# Reading an antibody interface with RNA polymerase subunit delta

The antibody covers a mostly helical surface, with a mix of nonpolar and charged side chains, on the HTH HARE-type domain of the probable DNA-directed RNA polymerase subunit delta from Limosilactobacillus reuteri.

Target sequence: LSMIEVAHAILAHHGKAMAFVDLTNEVQQYLGKSDEEIRERLAQFYTDLNVDGSFISLGDNTWGLRAW

Starting antibody Fv: VH: QVQLVQSGAEVKKPGASVKVSCKASGYTFTRHDIEWVRQAPRQGLEWMGEISPDLGKTRLNQKFKDRVTMTRDTSTSTVYMELSSLRSEDTAVYYCARAGILGPMGYWGQGTLVTVSS VL: DIVMTQTPLSLSVTPGQPASISCRSSQSLVDIQNNTNFYWYLHKPGQPPQLLIYEVSYRFSGVPDRFSGSGSGTDFTLKISRVEAEDVGVYYCMQGVQIPPTFGGGTKVEIK

Computed backbone of the complex, before any changes:
């Protein structure tokens, strides 16, 4: 599973917006990856959130699902 | 529960070295970076460096990089910070702490007092 | 290195009264992923430092809601709505946007 796929599932399960840092922490826990591995992927993950039509920024780097 | 347990207090002479250990438990050791922070008497907190236990990669404060070595032993879930060429101004309490994503230090060891005196 | 400047240097507070601590950074703490890498720690007597607030305004696990953080860019504030005896200690702000992470000089909070 990709970080973006896991992020979608996490947001769908929570049912409310999450800060980027908290969402990233939960994605890390689900994937079982190290801080270094996640750090290396942060730029791409942030880009994916911005370009994927399923996600919406709610300000202050807080993210939710557009379908809400 | 996440726990970081450090080695005991040390008394050293100027010019010597000290090696402080930090044993982690309650989580998968290789998943989170360990930071080292010190506090000299009546001073603030000073970051010394970090180690990523997965591959042993380090990022060090330039102030200390010629004198500090950080290592880990994955078989014992322990990180080490060694400071060489000690000076009296190195007298401080040395803390290890577990970092999270983007750098918050949520879990701290109990601290290790290192006293450097002639 | 990024300089973190805290004010005041000390506070003496009547129990139950509010307290406010300011921290200013010498440059923006916002990274390219739009995170603001700013944190508050409390160093209580006889204990290691403890994390209170991460990313400006989010309380770490177990931190009472009387603690709140705010701010943006270079100017940040920690507020304690009702100071309690257990809140005594030295409060430090920290930036994590660049190496080395750096702390403010500390604000000592006492009960009078």
């Amino acid at each position: 599973l990709s970080m973006i796929e896991v992020a979608h599932a996490i947001l769908a399960h929570h049912g409310k917006a999450m800060a980027f840092v908290d969402l990233t922490n939960e994605v890390q826990q689900y994937l079982g990856k190290s801080d270094e591995e996640i750090r290396e992927r942060l730029a791409q993950f942030y880009t994916d959130l911005n370009v994927d039509g399923s996600f919406i920024s709610l300000g202050d780097n807080t993210w939710g699902l557009r379908a809400w | 529960q996440v726990q970081l347990v450090q080695s005991g207090a040390e008394v050293k002479k100027p010019g010597a070295s000290v090696k402080v250990s930090c044993k982690a438990s309650g989580y998968t050791f290789t998943r989170h970076d360990i930071e080292w922070v010190r506090q000299a008497p009546r001073q603030g907190l000073e970051w010394m460096g970090e180690i990523s236990p997965d591959l042993g990669k380090t990022r060090l404060n330039q102030k200390f990089k010629d004198r500090v070595t950080m290592t880990r032993d994955t078989s014992t879930s322990t990180v080490y910070m060694e400071l060489s060429s000690l000076r009296s101004e190195d007298t401080a309490v040395y803390y290890c702490a577990r970092a999270g994503i983007l750098g918050p230090m949520g879990y701290w060891g109990q601290g290790t007092l290192v006293t450097v005196s002639s | 290195d990024i300089v973190m400047t805290q004010t005041p240097l000390s506070l003496s507070v009547t129990p139950g009264q509010p307290a406010s601590i300011s921290c200013r950074s010498s440059q923006s703490l916002v990274d390219i992923q739009n995170n603001t890498n700013f944190y508050w720690y409390l160093h209580k007597p006889g204990q290691p430092p403890q994390l209170l607030i991460y990313e400006v305004s989010y309380r770490f696990s177990g931190v009472p809601d009387r603690f709140s953080g705010s701010g943006s860019g270079t100017d940040f504030t920690l507020k304690i709505s009702r100071v309690e005896a257990e809140d005594v200690g030295v409060y430090y702000c920290m930036q994590g946007v660049q190496i080395p992470p750096t702390f403010g000089g500390g604000t000592k909070v006492e009960i009078k």

Numbering is sequential along each chain. All structures are computer models, and all effects on binding are predicted from them, not measured. Each variant makes one replacement in the current lead, the best design up to that point, and is compared with it.

## 1. Heavy-chain K57R

Is the antibody a worse binder after heavy-chain K57R? No, it is predicted to bind about the same. Arginine keeps lysine's salt bridge to target E36 and also rests against that residue. Either positive side chain seems adequate, and the starting design remains the current lead.

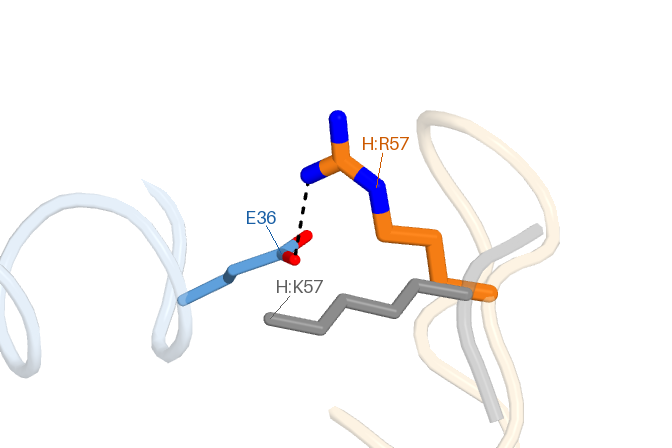
Heavy-chain K57R beside target E36, with the old side chain gray, the new one orange and the target blue. Each close-up shows one of several predicted models, with close polar atoms joined by dashes; the text goes by what most predictions agree on, which may be fewer bonds.

## 2. Heavy-chain R31E

Should heavy-chain R31E be avoided? Yes, predicted binding drops sharply. Arginine lies against target G32, and its backbone hydrogen-bonds to that of target D35. The variant cannot be placed reliably on the target, so its contacts are unknown. Repulsion from the target's acidic D35, E36 and E37 is a plausible cause. Arginine stays.

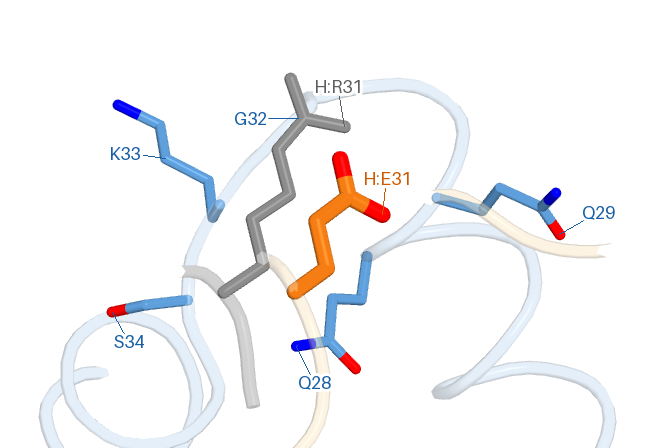
Heavy-chain R31E with target Q28, Q29, G32, K33 and S34.

## 3. Light-chain N34G

Will the target be bound less tightly after light-chain N34G? Yes, less tightly, according to the prediction. Asparagine fits against target N61 and shares a backbone hydrogen bond with it, whereas glycine only grazes it. That loss probably outweighs a new hydrogen bond from heavy-chain R31 to target Q29. Asparagine is retained.

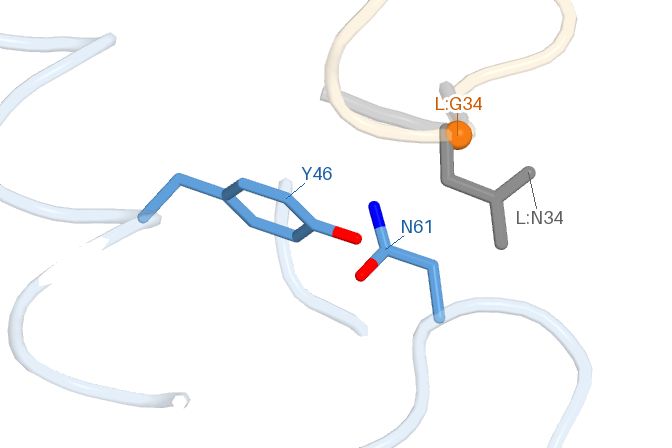
Light-chain N34G with target Y46 and N61.

## 4. Heavy-chain R31H

Is heavy-chain R31H likely to harm binding? No, it is expected to be neutral. Histidine preserves the contact with target G32 and the backbone bond to D35, and adds a hydrogen bond to the G32 backbone. Positive charge appears unnecessary here. The current lead is unchanged.

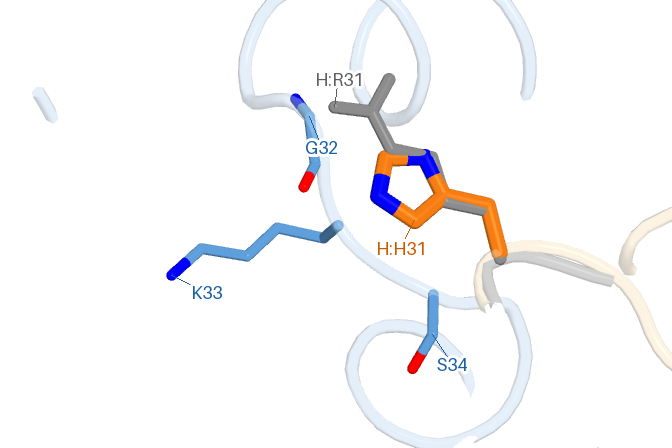
Heavy-chain R31H with target G32, K33 and S34.

## 5. Heavy-chain I101T

Does heavy-chain I101T make a worse binder than the current lead? Yes, it is predicted to bind worse. This CDR-H3 isoleucine nestles among target T24, Q28, D35 and I38. The smaller threonine hydrogen-bonds to target N25, Q28 and D35 but stays packed against only Q28 and I38. The new bonds may not make up for a less complete fit, and isoleucine stays.

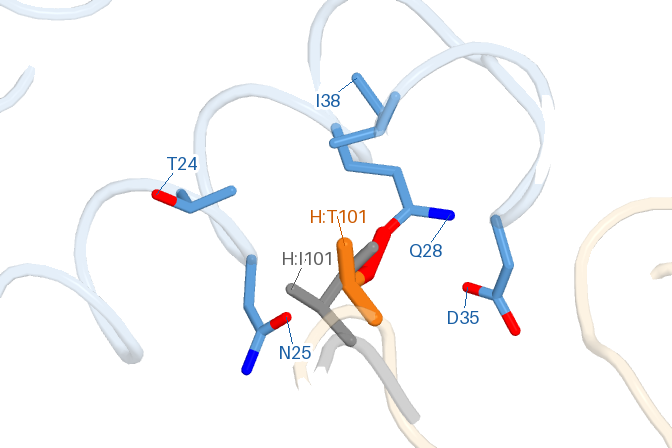
Heavy-chain I101T with target T24, N25, Q28, D35 and I38.

## 6. Heavy-chain L55S

Should heavy-chain L55S be avoided? No, it boosts predicted binding. Leucine has no lasting contact with the target, while serine hydrogen-bonds to target E36. Heavy-chain S52 also settles against that glutamate, although the acidic heavy-chain D54 now lies near it too. A small hydroxyl side chain probably suits this charged patch better than a hydrocarbon. The variant becomes the current lead.

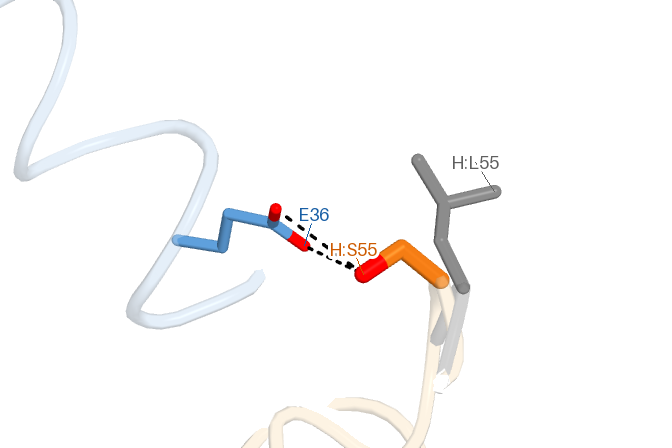
Heavy-chain L55S with target E36.

## 7. Heavy-chain I101N

Will the target be held less tightly after heavy-chain I101N? No, about equally tightly in the model. Asparagine keeps isoleucine's packing with target Q28 and I38, hydrogen-bonds to N25 and makes a backbone hydrogen bond with D35. Next door, heavy-chain L102 gains contact with target F20, T24 and L42.

A polar residue can therefore be tolerated. Threonine makes similar contacts in an earlier lead, so the contacts do not clearly explain why the two fare differently. Isoleucine is kept.

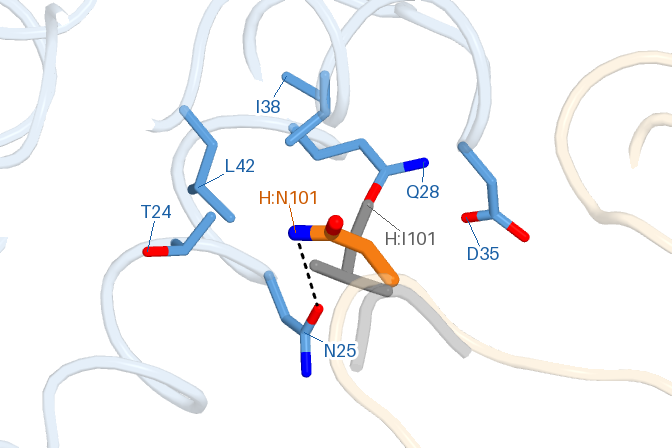
Heavy-chain I101N with target T24, N25, Q28, D35, I38 and L42.

## 8. Heavy-chain S52N

Is heavy-chain S52N likely to be harmful? No, the prediction is neutral. Serine leans on target E36, and asparagine hydrogen-bonds to it. Heavy-chain G100 gains a backbone hydrogen bond with target R39, but heavy-chain D33 loses its salt bridge to that arginine and its backbone bond with target D35. Gains and losses may cancel, and serine remains.

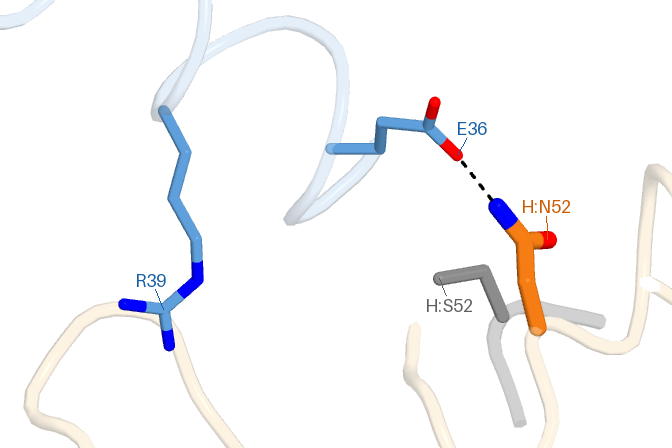
Heavy-chain S52N with target E36 and R39.

## 9. Heavy-chain G100R

Is the antibody a worse binder after heavy-chain G100R? No, it is predicted to bind slightly better. Glycine only brushes target D35, whereas arginine forms a salt bridge with target D22 and lies along N25. Heavy-chain I101 now reaches target R39, and heavy-chain L102 reaches target F20 and L42, though light-chain N35 loses its contact with F20. The small gain may reflect how the whole loop sits more than the added charge. Arginine is carried forward.

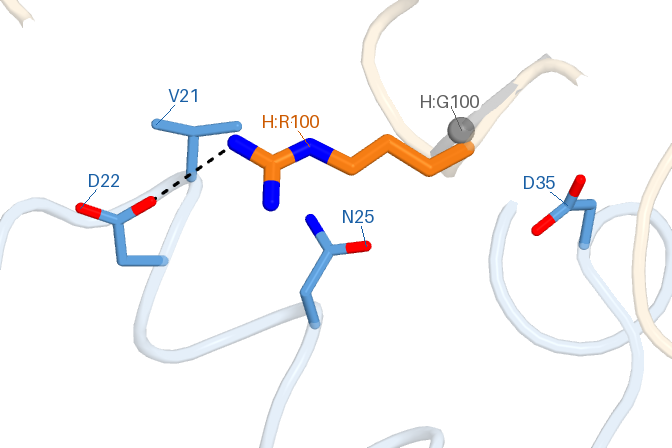
Heavy-chain G100R with target V21, D22, N25 and D35.

## 10. Light-chain I32K

Should light-chain I32K be avoided? No, it gives predicted binding a slight boost. Both isoleucine and lysine make only glancing contact with target Y46. Neighboring light-chain Q33 picks up contact with target A43, but the lysine's own contacts do not explain the gain. The replacement joins the current lead.

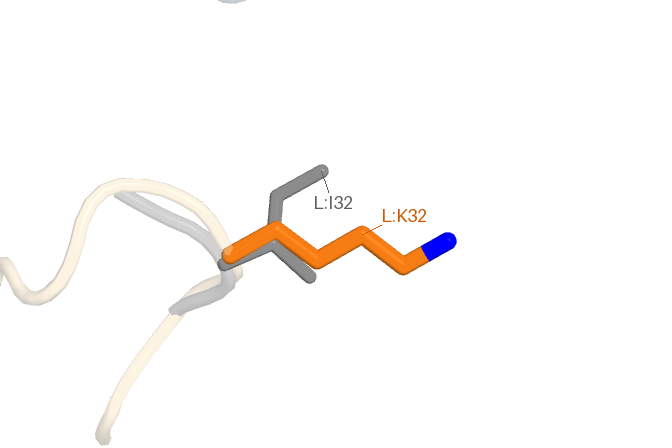
Light-chain I32K, with no target residue near enough to be drawn.

## 11. Heavy-chain G103I

Will the target be bound less tightly after heavy-chain G103I? No, tighter binding is predicted. Glycine makes no consistent contact, while isoleucine presses against target V21, a nonpolar residue that heavy-chain L102 also meets. Added hydrophobic bulk near this patch, or a less flexible loop, could account for the benefit. This variant becomes the current lead.

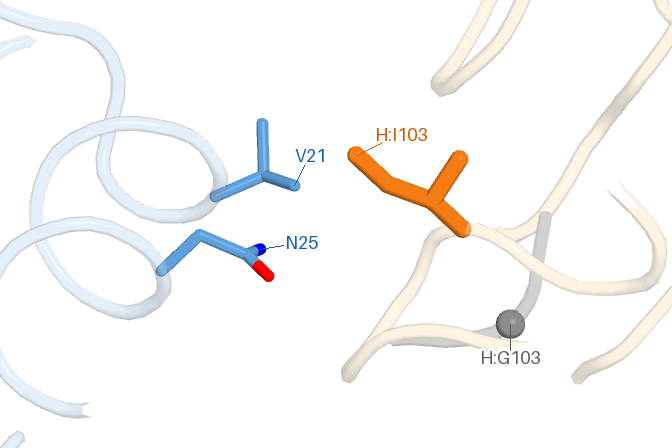
Heavy-chain G103I with target V21 and N25.

## 12. Heavy-chain R31Y

Is heavy-chain R31Y likely to hurt binding? No, its computed effect is neutral. Tyrosine keeps the contact with target G32 and the backbone bond to D35. Since arginine, histidine and tyrosine all serve and glutamate does not, this position seems to work largely through its backbone while disfavoring negative charge. Arginine stays.

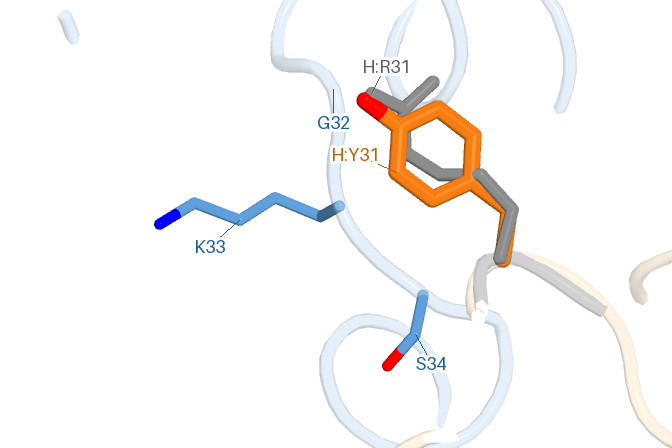
Heavy-chain R31Y with target G32, K33 and S34.

## 13. Heavy-chain I103L

Does heavy-chain I103L make a worse binder than the current lead? No, modelled binding is about the same. Leucine only skims target V21 and N25, while heavy-chain I101 gains a backbone hydrogen bond with target D35 and light-chain Q33 meets target L42. Isoleucine's exact fit against V21 seems dispensable when a similar side chain takes its place. The current lead keeps isoleucine.

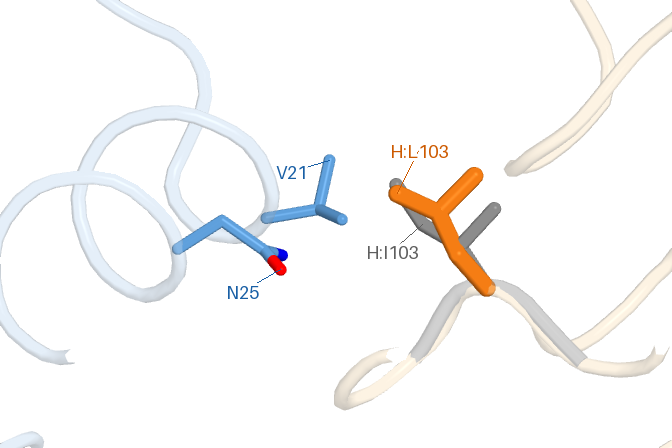
Heavy-chain I103L with target V21 and N25.

## 14. Light-chain N34G

Should light-chain N34G be avoided in the current lead? Not necessarily; here it is predicted to be neutral. Glycine gives up asparagine's contact with target Y46 but keeps the backbone hydrogen bond with N61. In the starting design, the same replacement loses that bond and does worse, which suggests that the bond matters more than the side chain. Asparagine remains.

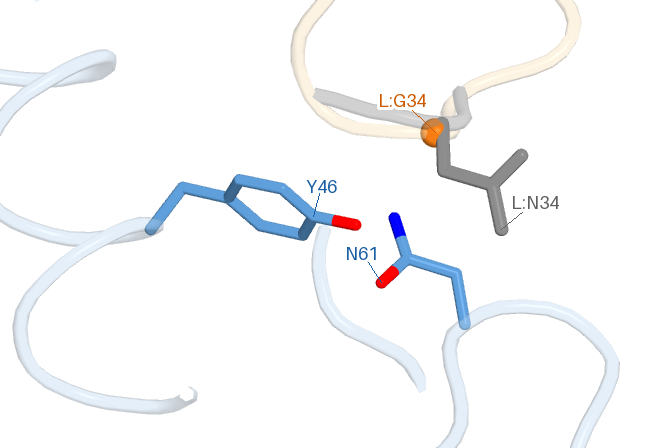
Light-chain N34G with target Y46 and N61.

## 15. Heavy-chain R100S

Will the target be held less tightly after heavy-chain R100S? No, the expected hold is about equal. In the current lead, arginine lies against target N25 and hydrogen-bonds to it, without its earlier salt bridge to D22. Serine scarcely reaches target N25 and D35, and heavy-chain K57 loses its salt bridge to target E36.

The contacts do not explain why this costs so little. Perhaps either residue shapes the loop a little better than glycine. Arginine is retained.

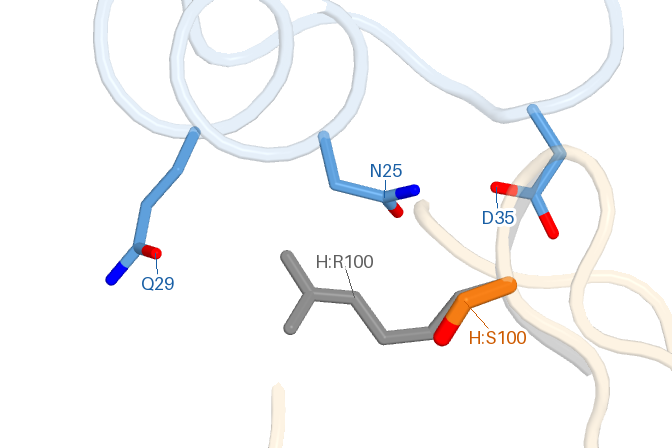
Heavy-chain R100S with target N25, Q29 and D35.

## 16. Light-chain Q33N

Is light-chain Q33N likely to be harmful? No, it is predicted to be neutral. The shorter amide no longer reaches target F20 but still sits against A43 and Y46 and keeps the backbone bond with N61. These contacts apparently suffice, even though heavy-chain K57 loses its salt bridge to target E36. Glutamine stays.

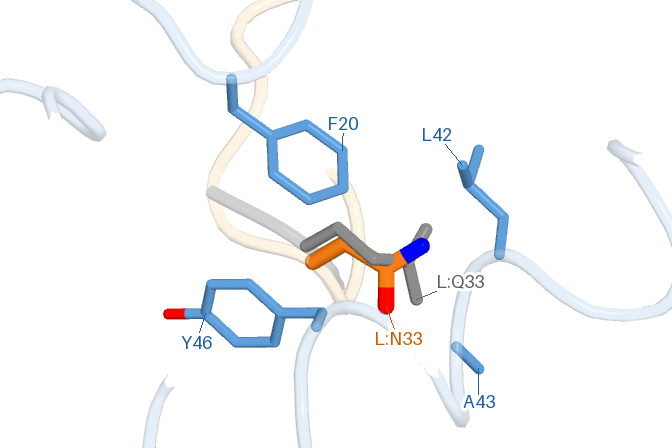
Light-chain Q33N with target F20, L42, A43 and Y46.

## What this target wants from a binder

The best design overall combines heavy-chain L55S, G100R and G103I with light-chain I32K. It is predicted to bind far better than the start, and its interface is modelled with confidence.

Final sequence: VH: QVQLVQSGAEVKKPGASVKVSCKASGYTFTRHDIEWVRQAPRQGLEWMGEISPDSGKTRLNQKFKDRVTMTRDTSTSTVYMELSSLRSEDTAVYYCARARILIPMGYWGQGTLVTVSS VL: DIVMTQTPLSLSVTPGQPASISCRSSQSLVDKQNNTNFYWYLHKPGQPPQLLIYEVSYRFSGVPDRFSGSGSGTDFTLKISRVEAEDVGVYYCMQGVQIPPTFGGGTKVEIK

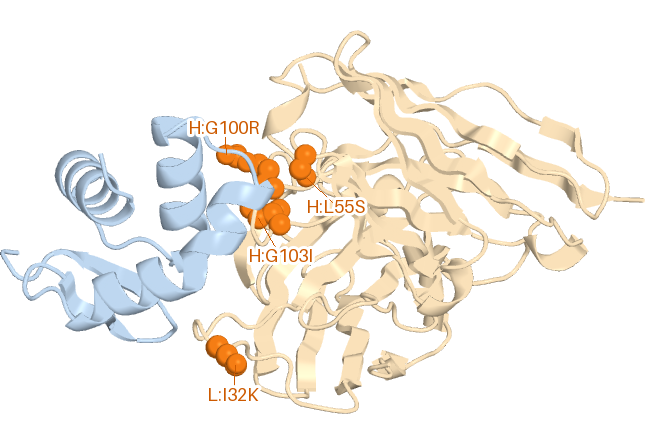
The final complex, with the target pale blue, the antibody pale orange and side chains that differ from the start as orange spheres.

The predictions favor a nonpolar stretch in CDR-H3. Heavy-chain I101 sits among target T24, N25, I38, R39 and L42, heavy-chain L102 covers target F20 and V21, and heavy-chain I103 also meets V21. Leucine can stand in at heavy-chain 103 and asparagine at 101, while position 100 accepts arginine or serine.

Around target D35, E36 and R39, they favor polar partners: a small hydrogen-bonding residue at heavy-chain 55, lysine or arginine at 57, and serine or asparagine at 52. Heavy-chain 31 accepts varied side chains that preserve its backbone bond. Heavy-chain H32 and D33 engage target D35 and R39, though neither is varied here.

Light-chain residues 33 to 35 hydrogen-bond with target N61, and either amide side chain serves at 33. Lysine is slightly preferred to isoleucine at light-chain 32. Light-chain Y54, E55 and Y58, also unvaried, cover target A19, V21 and D22.

The predictions argue most strongly against glutamate at heavy-chain 31. They also disfavor threonine at heavy-chain 101, and glycine at light-chain 34 where the backbone bond to target N61 is lost with it.